The target is a bacterial pseudouridine synthase, or possibly one domain of it: MPHIRFRAVRPQDVAVLSEILTPKLAELTEAPVDYFTYEYIQTEFYKNGQIASGDPFIEVHWFDRGQECQDKVAKEITSRVKELIGDKDIVVYFFDLKKSAYYENGNHFG

The starting binder is a nanobody, numbered sequentially along its chain: EVQLVESGGGVVQPGGSLRLSCAASGSTDNVVARAWYRQAPGKQRELVALITVNGYIYSADSVKGRFTISRVNAKDTVYLQMNSLRPEDTALYYCYMLQLRGGRFVAYWGQGTLVTVSS

Computed backbone of the complex, before any changes:
Amino acid sequence: MPHIRFRAVRPQDVAVLSEILTPKLAELTEAPVDYFTYEYIQTEFYKNGQIASGDPFIEVHWFDRGQECQDKVAKEITSRVKELIGDKDIVVYFFDLKKSAYYENGNHFG
Amino acid sequence: EVQLVESGGGVVQPGGSLRLSCAASGSTDNVVARAWYRQAPGKQRELVALITVNGYIYSADSVKGRFTISRVNAKDTVYLQMNSLRPEDTALYYCYMLQLRGGRFVAYWGQGTLVTVSS
Repeated sequence: MPHIRFRAVRPQDVAVLSEILTPKLAELTEAPVDYFTYEYIQTEFYKNGQIASGDPFIEVHWFDRGQECQDKVAKEITSRVKELIGDKDIVVYFFDLKKSAYYENGNHFG
Repeated sequence: EVQLVESGGGVVQPGGSLRLSCAASGSTDNVVARAWYRQAPGKQRELVALITVNGYIYSADSVKGRFTISRVNAKDTVYLQMNSLRPEDTALYYCYMLQLRGGRFVAYWGQGTLVTVSS
């Protein structure tokens, strides 16, 4: 159930991250490894009317597990991404999903 | 089409060393990453170490400082040097290759080589 989306990260790097992130993230969140999904999102950045470079922007869509867990997850993602792709400004942003608005096969979690 | 063959497993005393080899054959272009996984009886398969085409190396916390993954591209072979072996390292060790083929990621697995660490 944590849905992790990567912008401005190459698809081959997302593939590697899906392998190396899951063990630690599953441990930190106390969730089964099968809950984690990793998406590559192709993104074009614009500045002054032209295509521009962008820094990695990583979204974590999940059910809130408290600030301490969130900090640990953010640090783990940031650390592995920097190790893999180099020293860039990495943004990790968390979306706290409302359980009653999250439906799987027609049934919500609320 | 890729085949992976592991070798080098065996029985070793605690504190000993082993070197695992994984030879790849077939269409071995466009490699994204090579890795070693292991599975102990009754446990889930776990990533041990990974090396990317650009030389980035990941090692699991449980083996950091003791195991080293390396690659010899001319032989399409990856190695796992295992030092300071412990009984908890006993497992079936699998090599793994992630390849980009025609815009798709394809994973290949070896059959595994058994490592037993016993006193």

The site is helical, combining nonpolar side chains (Pro11, Ala15, Val16, Ile20, Pro23, Leu84) with polar and charged ones (Gln12, Glu19, Lys24, Glu27, Arg80, Glu83). Every structure and binding outcome here comes from computation, not measurement.

The first mutant is Tyr56→Lys, in the binder's CDR2. The tyrosine lies against the target's Ile20, Glu83 and Leu84 and hydrogen-bonds to Glu83. Taken alone, this replacement is predicted to bind less tightly than the starting design. Lysine keeps only Leu84 and forms no salt bridge with Glu83, so it probably cannot substitute for the ring and hydroxyl.

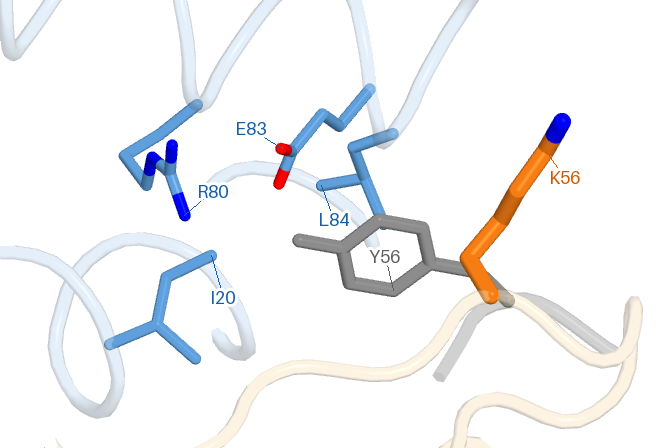
Tyr56→Lys beside Ile20, Arg80, Glu83 and Leu84, with the old side chain gray, the new one orange and target residues blue. Only one of the repeated predictions is pictured each time, with dashes for its possible hydrogen bonds; some don't hold up in repeat predictions, and the text doesn't count them.

Val53→Gly and Tyr58→Trp come together in CDR2. The valine has no consistent target contact, while the tyrosine rests on the target's Ile20 and Arg80. The pair is expected to strengthen the complex and becomes the incumbent, the best design so far. Gly53 remains uninvolved, Trp58 covers Ile20, and the binder's Lys64 no longer sits near the like-charged Arg80. A broader ring and less repulsion could both help, though neither replacement is isolated.

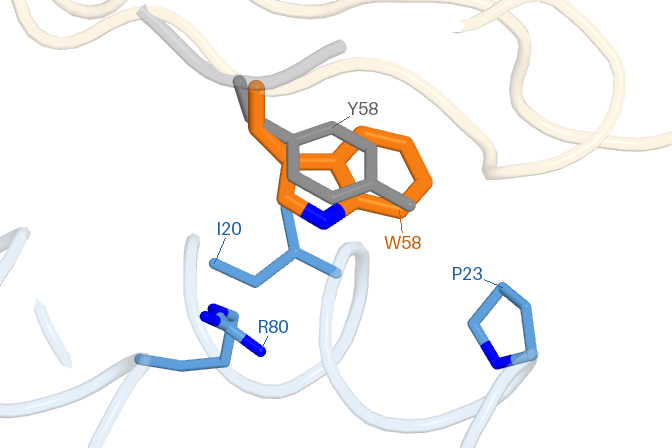
Tyr58→Trp with target residues Ile20, Pro23 and Arg80.

Tyr56→Asn is paired with Tyr96→Asn in CDR3, changing the tyrosines that hydrogen-bond to the target's Glu83 and Glu19, respectively. Engineered into the incumbent, they loosen predicted binding greatly, and the binder cannot be placed reliably. Asparagine can donate hydrogen bonds but presumably lacks the reach and surface needed here.

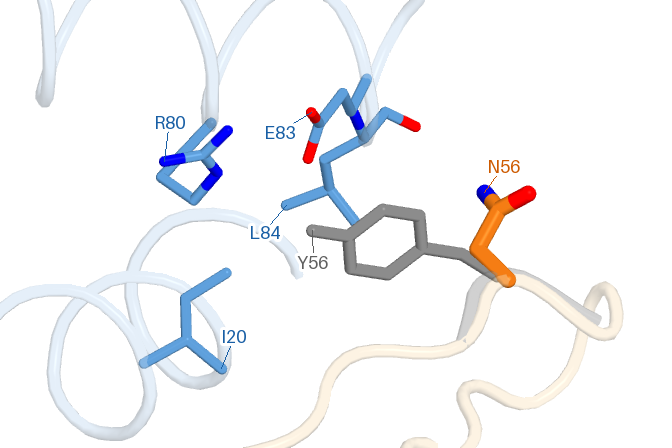
Tyr56→Asn laid onto the incumbent's pose, near Ile20, Arg80, Glu83 and Leu84.

Tyr96→His and Phe105→Arg alter the Glu19 partner and the CDR3 ring that covers the target's Pro11, Gln12 and Ala15. Predicted affinity falls sharply against the incumbent. His96 only grazes Glu19, and Arg105 retains just Pro11. The binder's Leu50 and Leu98 gain contact with Glu19 and Ala15, respectively, but apparently cannot make up for the lost hydrogen bond and packing.

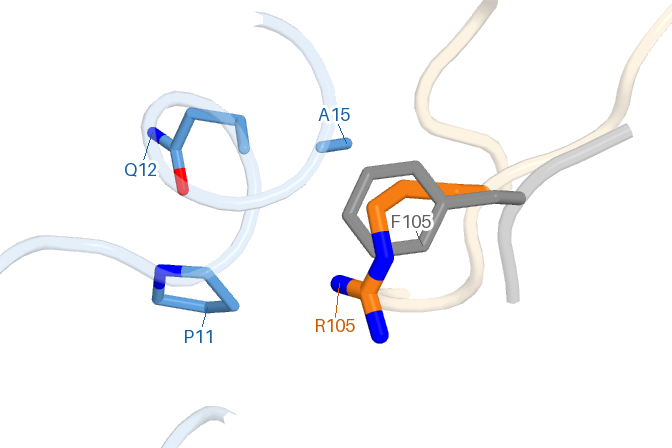
Phe105→Arg with target residues Pro11, Gln12 and Ala15.

Val32→Leu lengthens a CDR1 residue touching the target's Gln12, while Tyr56→Asp removes the ring beside Ile20 and Leu84. The prediction is a much poorer binder, with no dependable pose. A carboxylate near Glu83 is a plausible liability, but the leucine may contribute too.

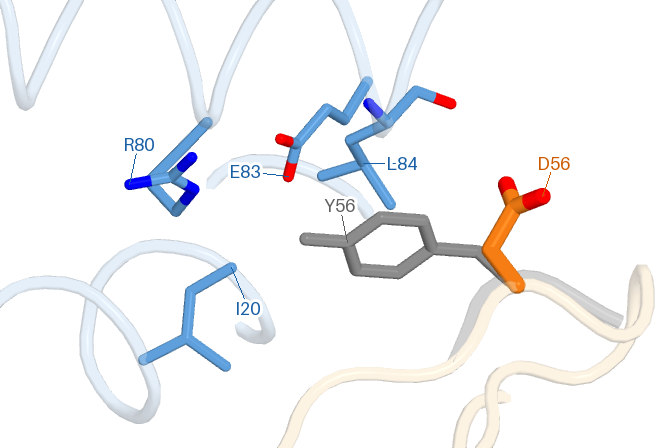
Tyr56→Asp laid onto the incumbent's pose, near Ile20, Arg80, Glu83 and Leu84.

Tyr96→Leu and Leu98→Val change the hydrogen-bond donor to Glu19 and a CDR3 neighbor that just brushes the target's Ala15. Computed binding is far weaker, and the binder's placement is uncertain. Leucine has no donor to offer the glutamate, and valine may be too short to reach Ala15.

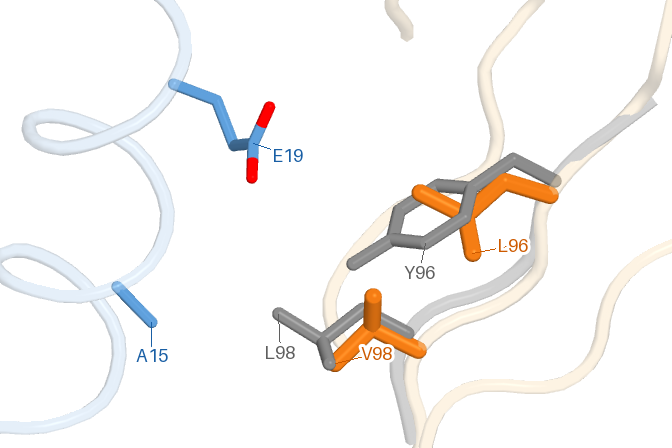
Tyr96→Leu and Leu98→Val with target residues Ala15 and Glu19.

Leu98→Asp and Phe105→Leu both concern residues at the target's Ala15, the first touching it lightly and the second also covering Pro11 and Gln12. This mutant is predicted to bind much less tightly than the incumbent. No trustworthy pose emerges, so I can only suspect that an acid is unwelcome near Glu19.

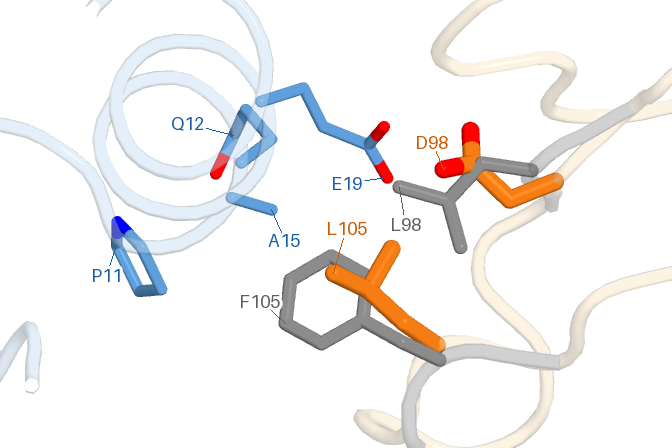
Phe105→Leu and Leu98→Asp laid onto the incumbent's pose, near Pro11, Gln12, Ala15 and Glu19.

Thr52→Arg, in CDR2, replaces a contact with the target's Val16, and Phe105→Lys replaces the ring over Pro11, Gln12 and Ala15. Together they are expected to weaken the complex severely, and the model finds no convincing arrangement. Long, charged side chains probably suit these largely nonpolar spots poorly.

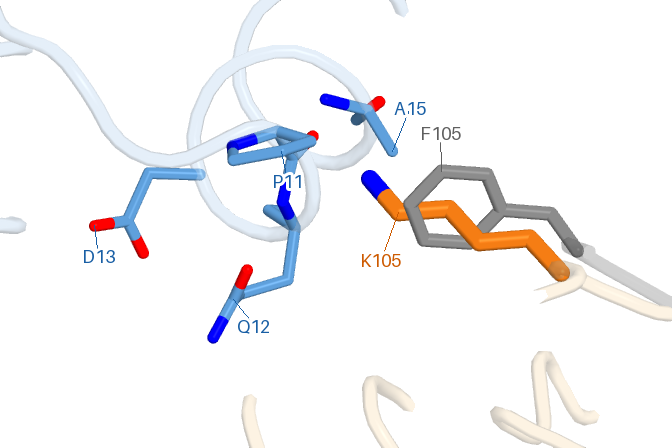
Phe105→Lys laid onto the incumbent's pose, near Pro11, Gln12, Asp13 and Ala15.

Phe105→His puts a different ring at that same patch. Built into the incumbent, it loosens modelled binding. Histidine keeps Pro11 and Ala15 but loses Gln12, and its polarity may be a poor match for the remaining partners.

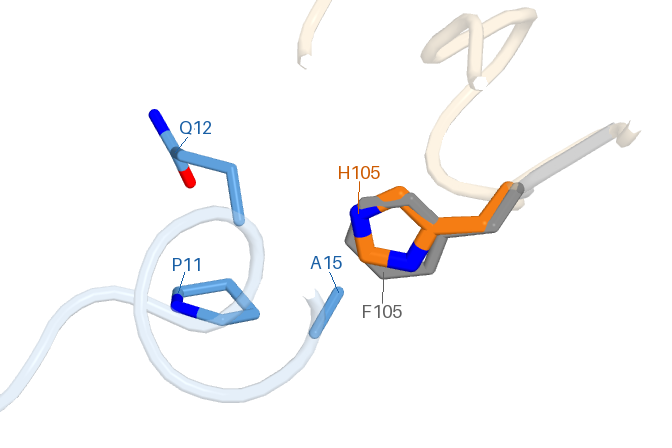
Phe105→His with target residues Pro11, Gln12 and Ala15.

Tyr56→Phe removes only the hydroxyl that bonds to the target's Glu83. Predicted affinity decreases. The ring still meets Ile20, Glu83 and Leu84, making this good evidence that the hydrogen bond itself matters.

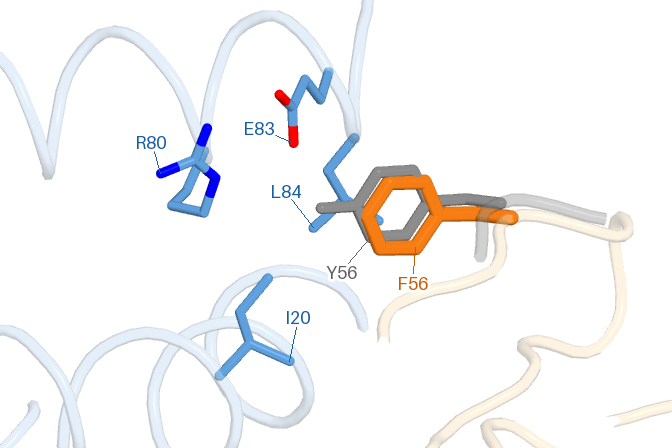
Tyr56→Phe with target residues Ile20, Arg80, Glu83 and Leu84.

Tyr56→Arg and Tyr96→Lys put positive charges in place of the tyrosines bonded to Glu83 and Glu19. The model makes this a far worse binder. Lys96 does form a salt bridge with Glu19, and Arg56 touches Leu84 and bonds to the backbone of Glu83, but lets go of Ile20. Charge complementarity seems a poor exchange for rings that both pack and hydrogen-bond.

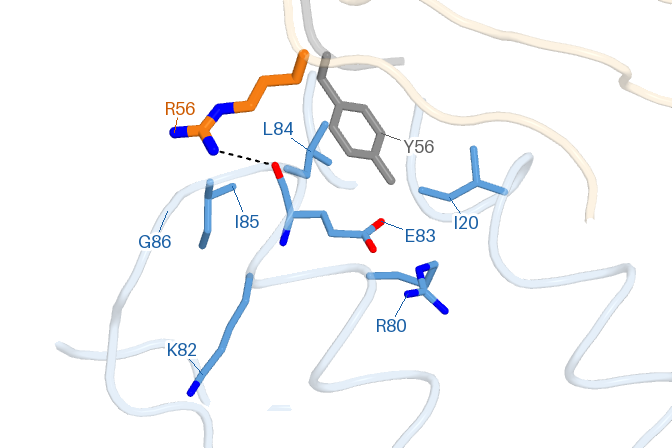
Tyr56→Arg with target residues including Ile20, Arg80, Glu83 and Leu84.

Phe105→Val puts a small, branched side chain where the ring covers Pro11, Gln12 and Ala15. Computed binding is tighter, and this mutant becomes the incumbent. Valine gives up Pro11 but keeps Gln12 and Ala15, and the binder's Leu98 now rests firmly on Ala15. A compact nonpolar residue may let CDR3 seat better against the helix.

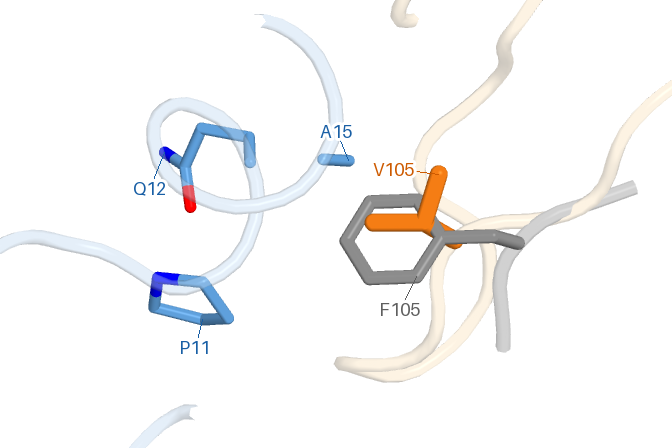
Phe105→Val with target residues Pro11, Gln12 and Ala15.

Ala33→Trp enlarges a CDR1 residue that skims the target's Val16, and Trp58→Phe shrinks the ring now lying on Ile20 and Pro23. The pair is predicted to bind far less tightly than the incumbent. Trp33 reaches Ala15, Val16 and Glu19, Phe58 trades Pro23 for Arg80, and the binder's Leu50 takes over from Leu47 at Ile20. Tyr96 loses its hydrogen bond to Glu19, and a salt bridge from framework Asp61 to the target's Lys24 disappears. The added bulk may be displacing more valuable contacts.

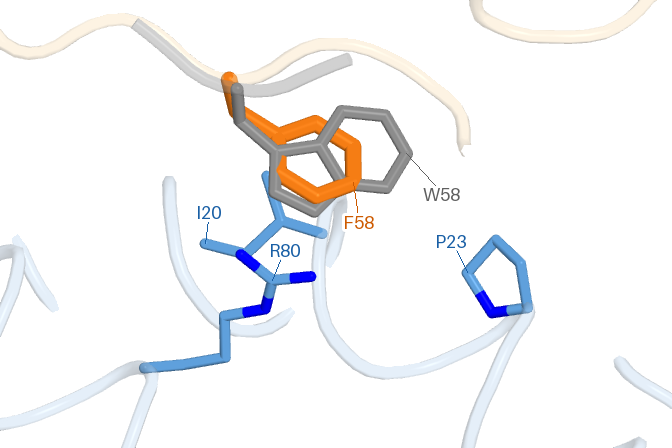
Trp58→Phe with target residues Ile20, Pro23 and Arg80.

Leu50→Val shortens a CDR2 contact with the target's Val16, and Leu100→Ala trims a CDR3 residue at the fringe of Gln12. This combination is expected to weaken the complex. Ala100 still grazes Gln12, whereas Val50 leaves Val16 and only brushes Ile20, suggesting that leucine's reach is useful at position 50.

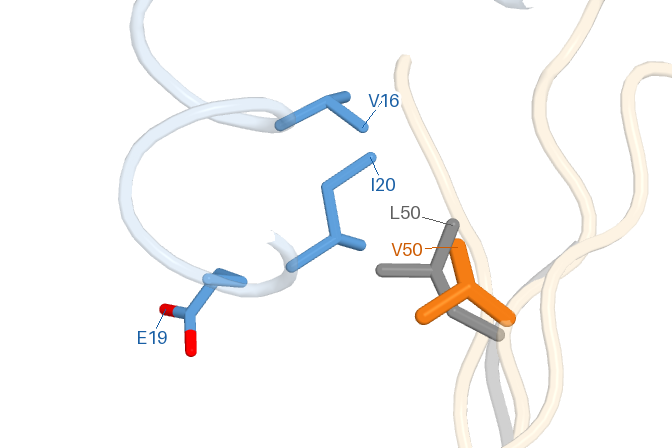
Leu50→Val with target residues Val16, Glu19 and Ile20.

Leu50→Val returns with Tyr56→Phe, changing the partners of Val16 and Glu83. Introduced into the incumbent, they loosen predicted binding greatly. Val50 settles on Ile20 instead of Val16, and Phe56 keeps its packing without the hydrogen bond. The two losses probably add up.

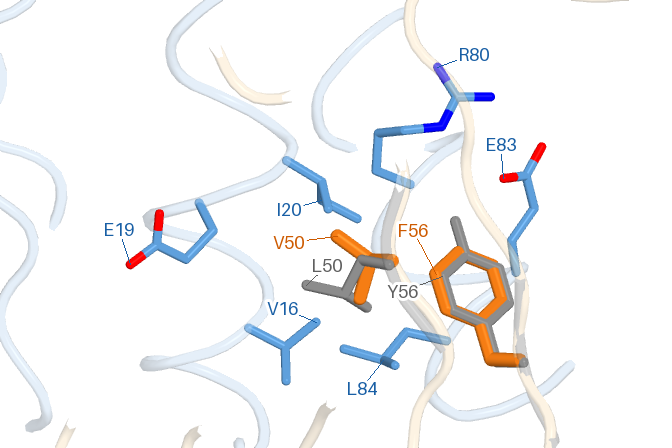
Tyr56→Phe and Leu50→Val with target residues including Val16, Ile20, Glu83 and Leu84.

Tyr96→Gln and Leu98→Tyr replace the residues engaging Glu19 and Ala15, respectively. Modelled affinity drops steeply. Gln96 hardly meets Glu19, while Tyr98 lies against both target residues and hydrogen-bonds to the glutamate. Supplying that bond from a neighboring position apparently does not reproduce what Tyr96 does.

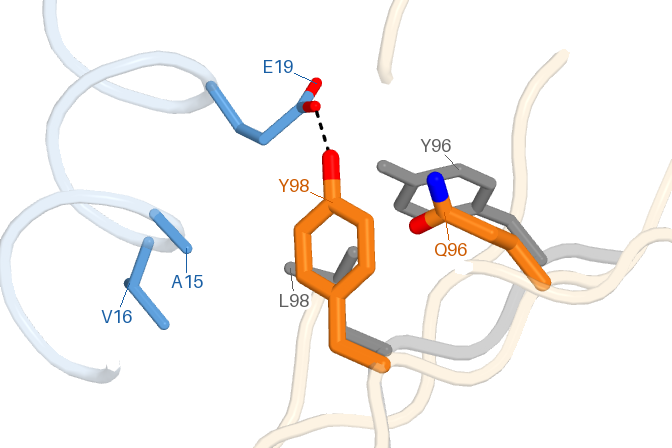
Leu98→Tyr and Tyr96→Gln with target residues Ala15, Val16 and Glu19.

Arg34→Met changes a CDR1 residue with no lasting target contact, and Leu100→Trp enlarges the one at the fringe of Gln12. The prediction is a better binder, which becomes the incumbent. Met34 stays clear of the target, while Trp100 spreads over Gln12 and Pro11, the proline that Val105 does not reach. That added surface is the likelier explanation, although an indirect effect of the methionine remains possible.

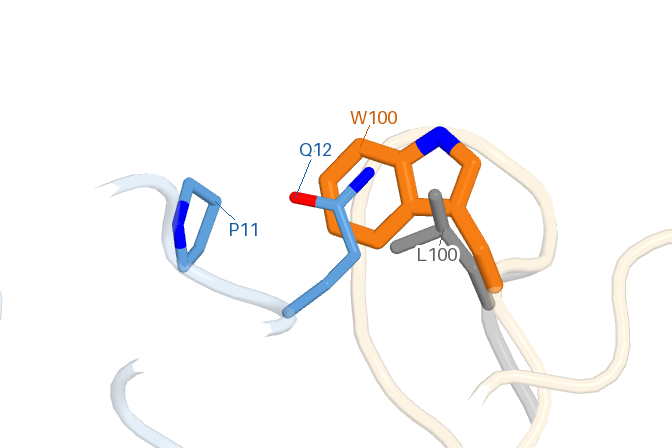
Leu100→Trp with target residues Pro11 and Gln12.

Tyr56→Asp and Trp58→Phe alter both CDR2 rings on the target's Ile20, which also reach Glu83, Leu84 and Pro23. Computed binding is weaker. Asp56 makes only glancing contact with Glu83 and Leu84, and Phe58 again exchanges Pro23 for Arg80. The binder's Leu47 leaves Glu19, Thr52 leaves Val16, and Asp61 loses its salt bridge, suggesting that these rings help seat the surrounding surface.

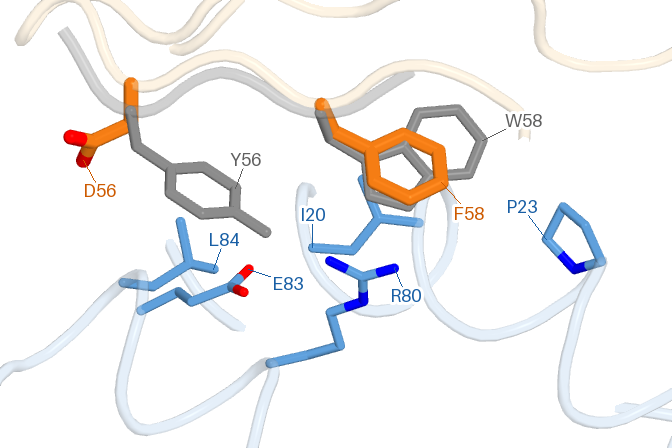
Trp58→Phe and Tyr56→Asp with target residues Ile20, Pro23, Arg80, Glu83 and Leu84.

Tyr56→Phe and Leu98→Arg change the hydrogen-bond donor to Glu83 and the leucine on Ala15. This mutant is predicted to bind much less tightly than the incumbent. Phe56 keeps its packing, and Arg98 touches Ala15 and forms a salt bridge with Glu19, but the Glu83 hydrogen bond and the Asp61 bridge to Lys24 are gone. The new ion pair seems insufficient compensation.

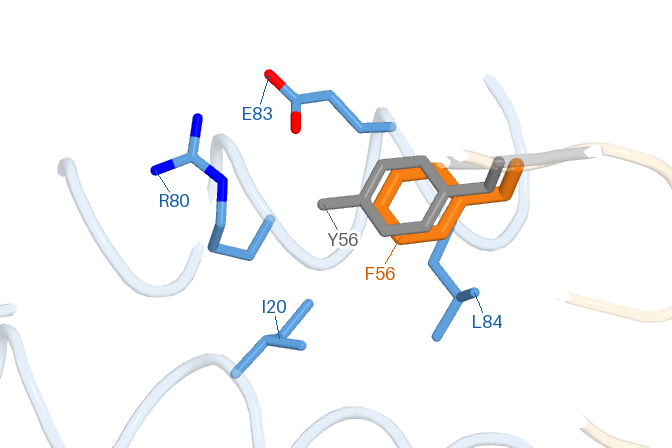
Tyr56→Phe with target residues Ile20, Arg80, Glu83 and Leu84.

The best design overall carries Arg34→Met, Val53→Gly, Tyr58→Trp, Leu100→Trp and Phe105→Val. It is predicted to bind far better than the starting nanobody, with a confidently modelled interface: EVQLVESGGGVVQPGGSLRLSCAASGSTDNVVAMAWYRQAPGKQRELVALITGNGYIWSADSVKGRFTISRVNAKDTVYLQMNSLRPEDTALYYCYMLQWRGGRVVAYWGQGTLVTVSS

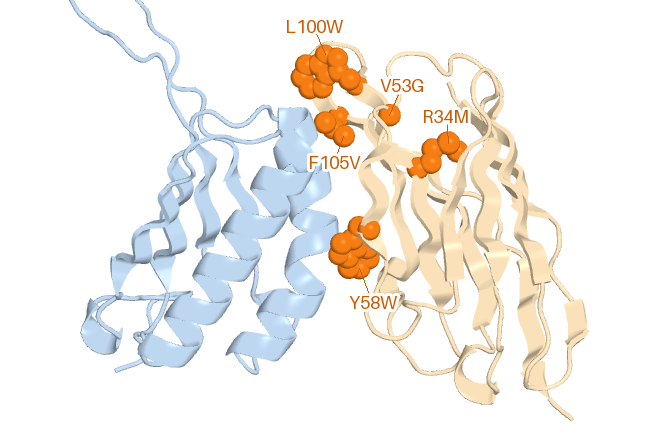
The final complex, with the target pale blue, the binder pale orange and side chains that differ from the start as orange spheres.

For this target, the predictions favor nonpolar coverage of the helices, with tyrosines meeting Glu83 and Glu19. On the binder, Tyr56 needs both ring and hydroxyl. Tyr96 also looks important, though it is only ever replaced alongside another residue, and framework Tyr37 shares its glutamate. Leu47, Leu50, Thr52 and Trp58 cover the target's Val16, Ile20 and Pro23, while Asp61 pairs with Lys24 despite lying near Glu27. At the other end, the favored arrangement has compact, nonpolar Val105 and Leu98 on Ala15, a broad Trp100 over Pro11 and Gln12, and Val32 beside Gln12.

The predictions argue against polar residues at 105 and, less cleanly because the replacements come in pairs, against bulk at 33, a shorter residue at 50 and charge at 52 or 98. They give no support to trading the tyrosines at 56 and 96 for positive charges, even when a salt bridge forms.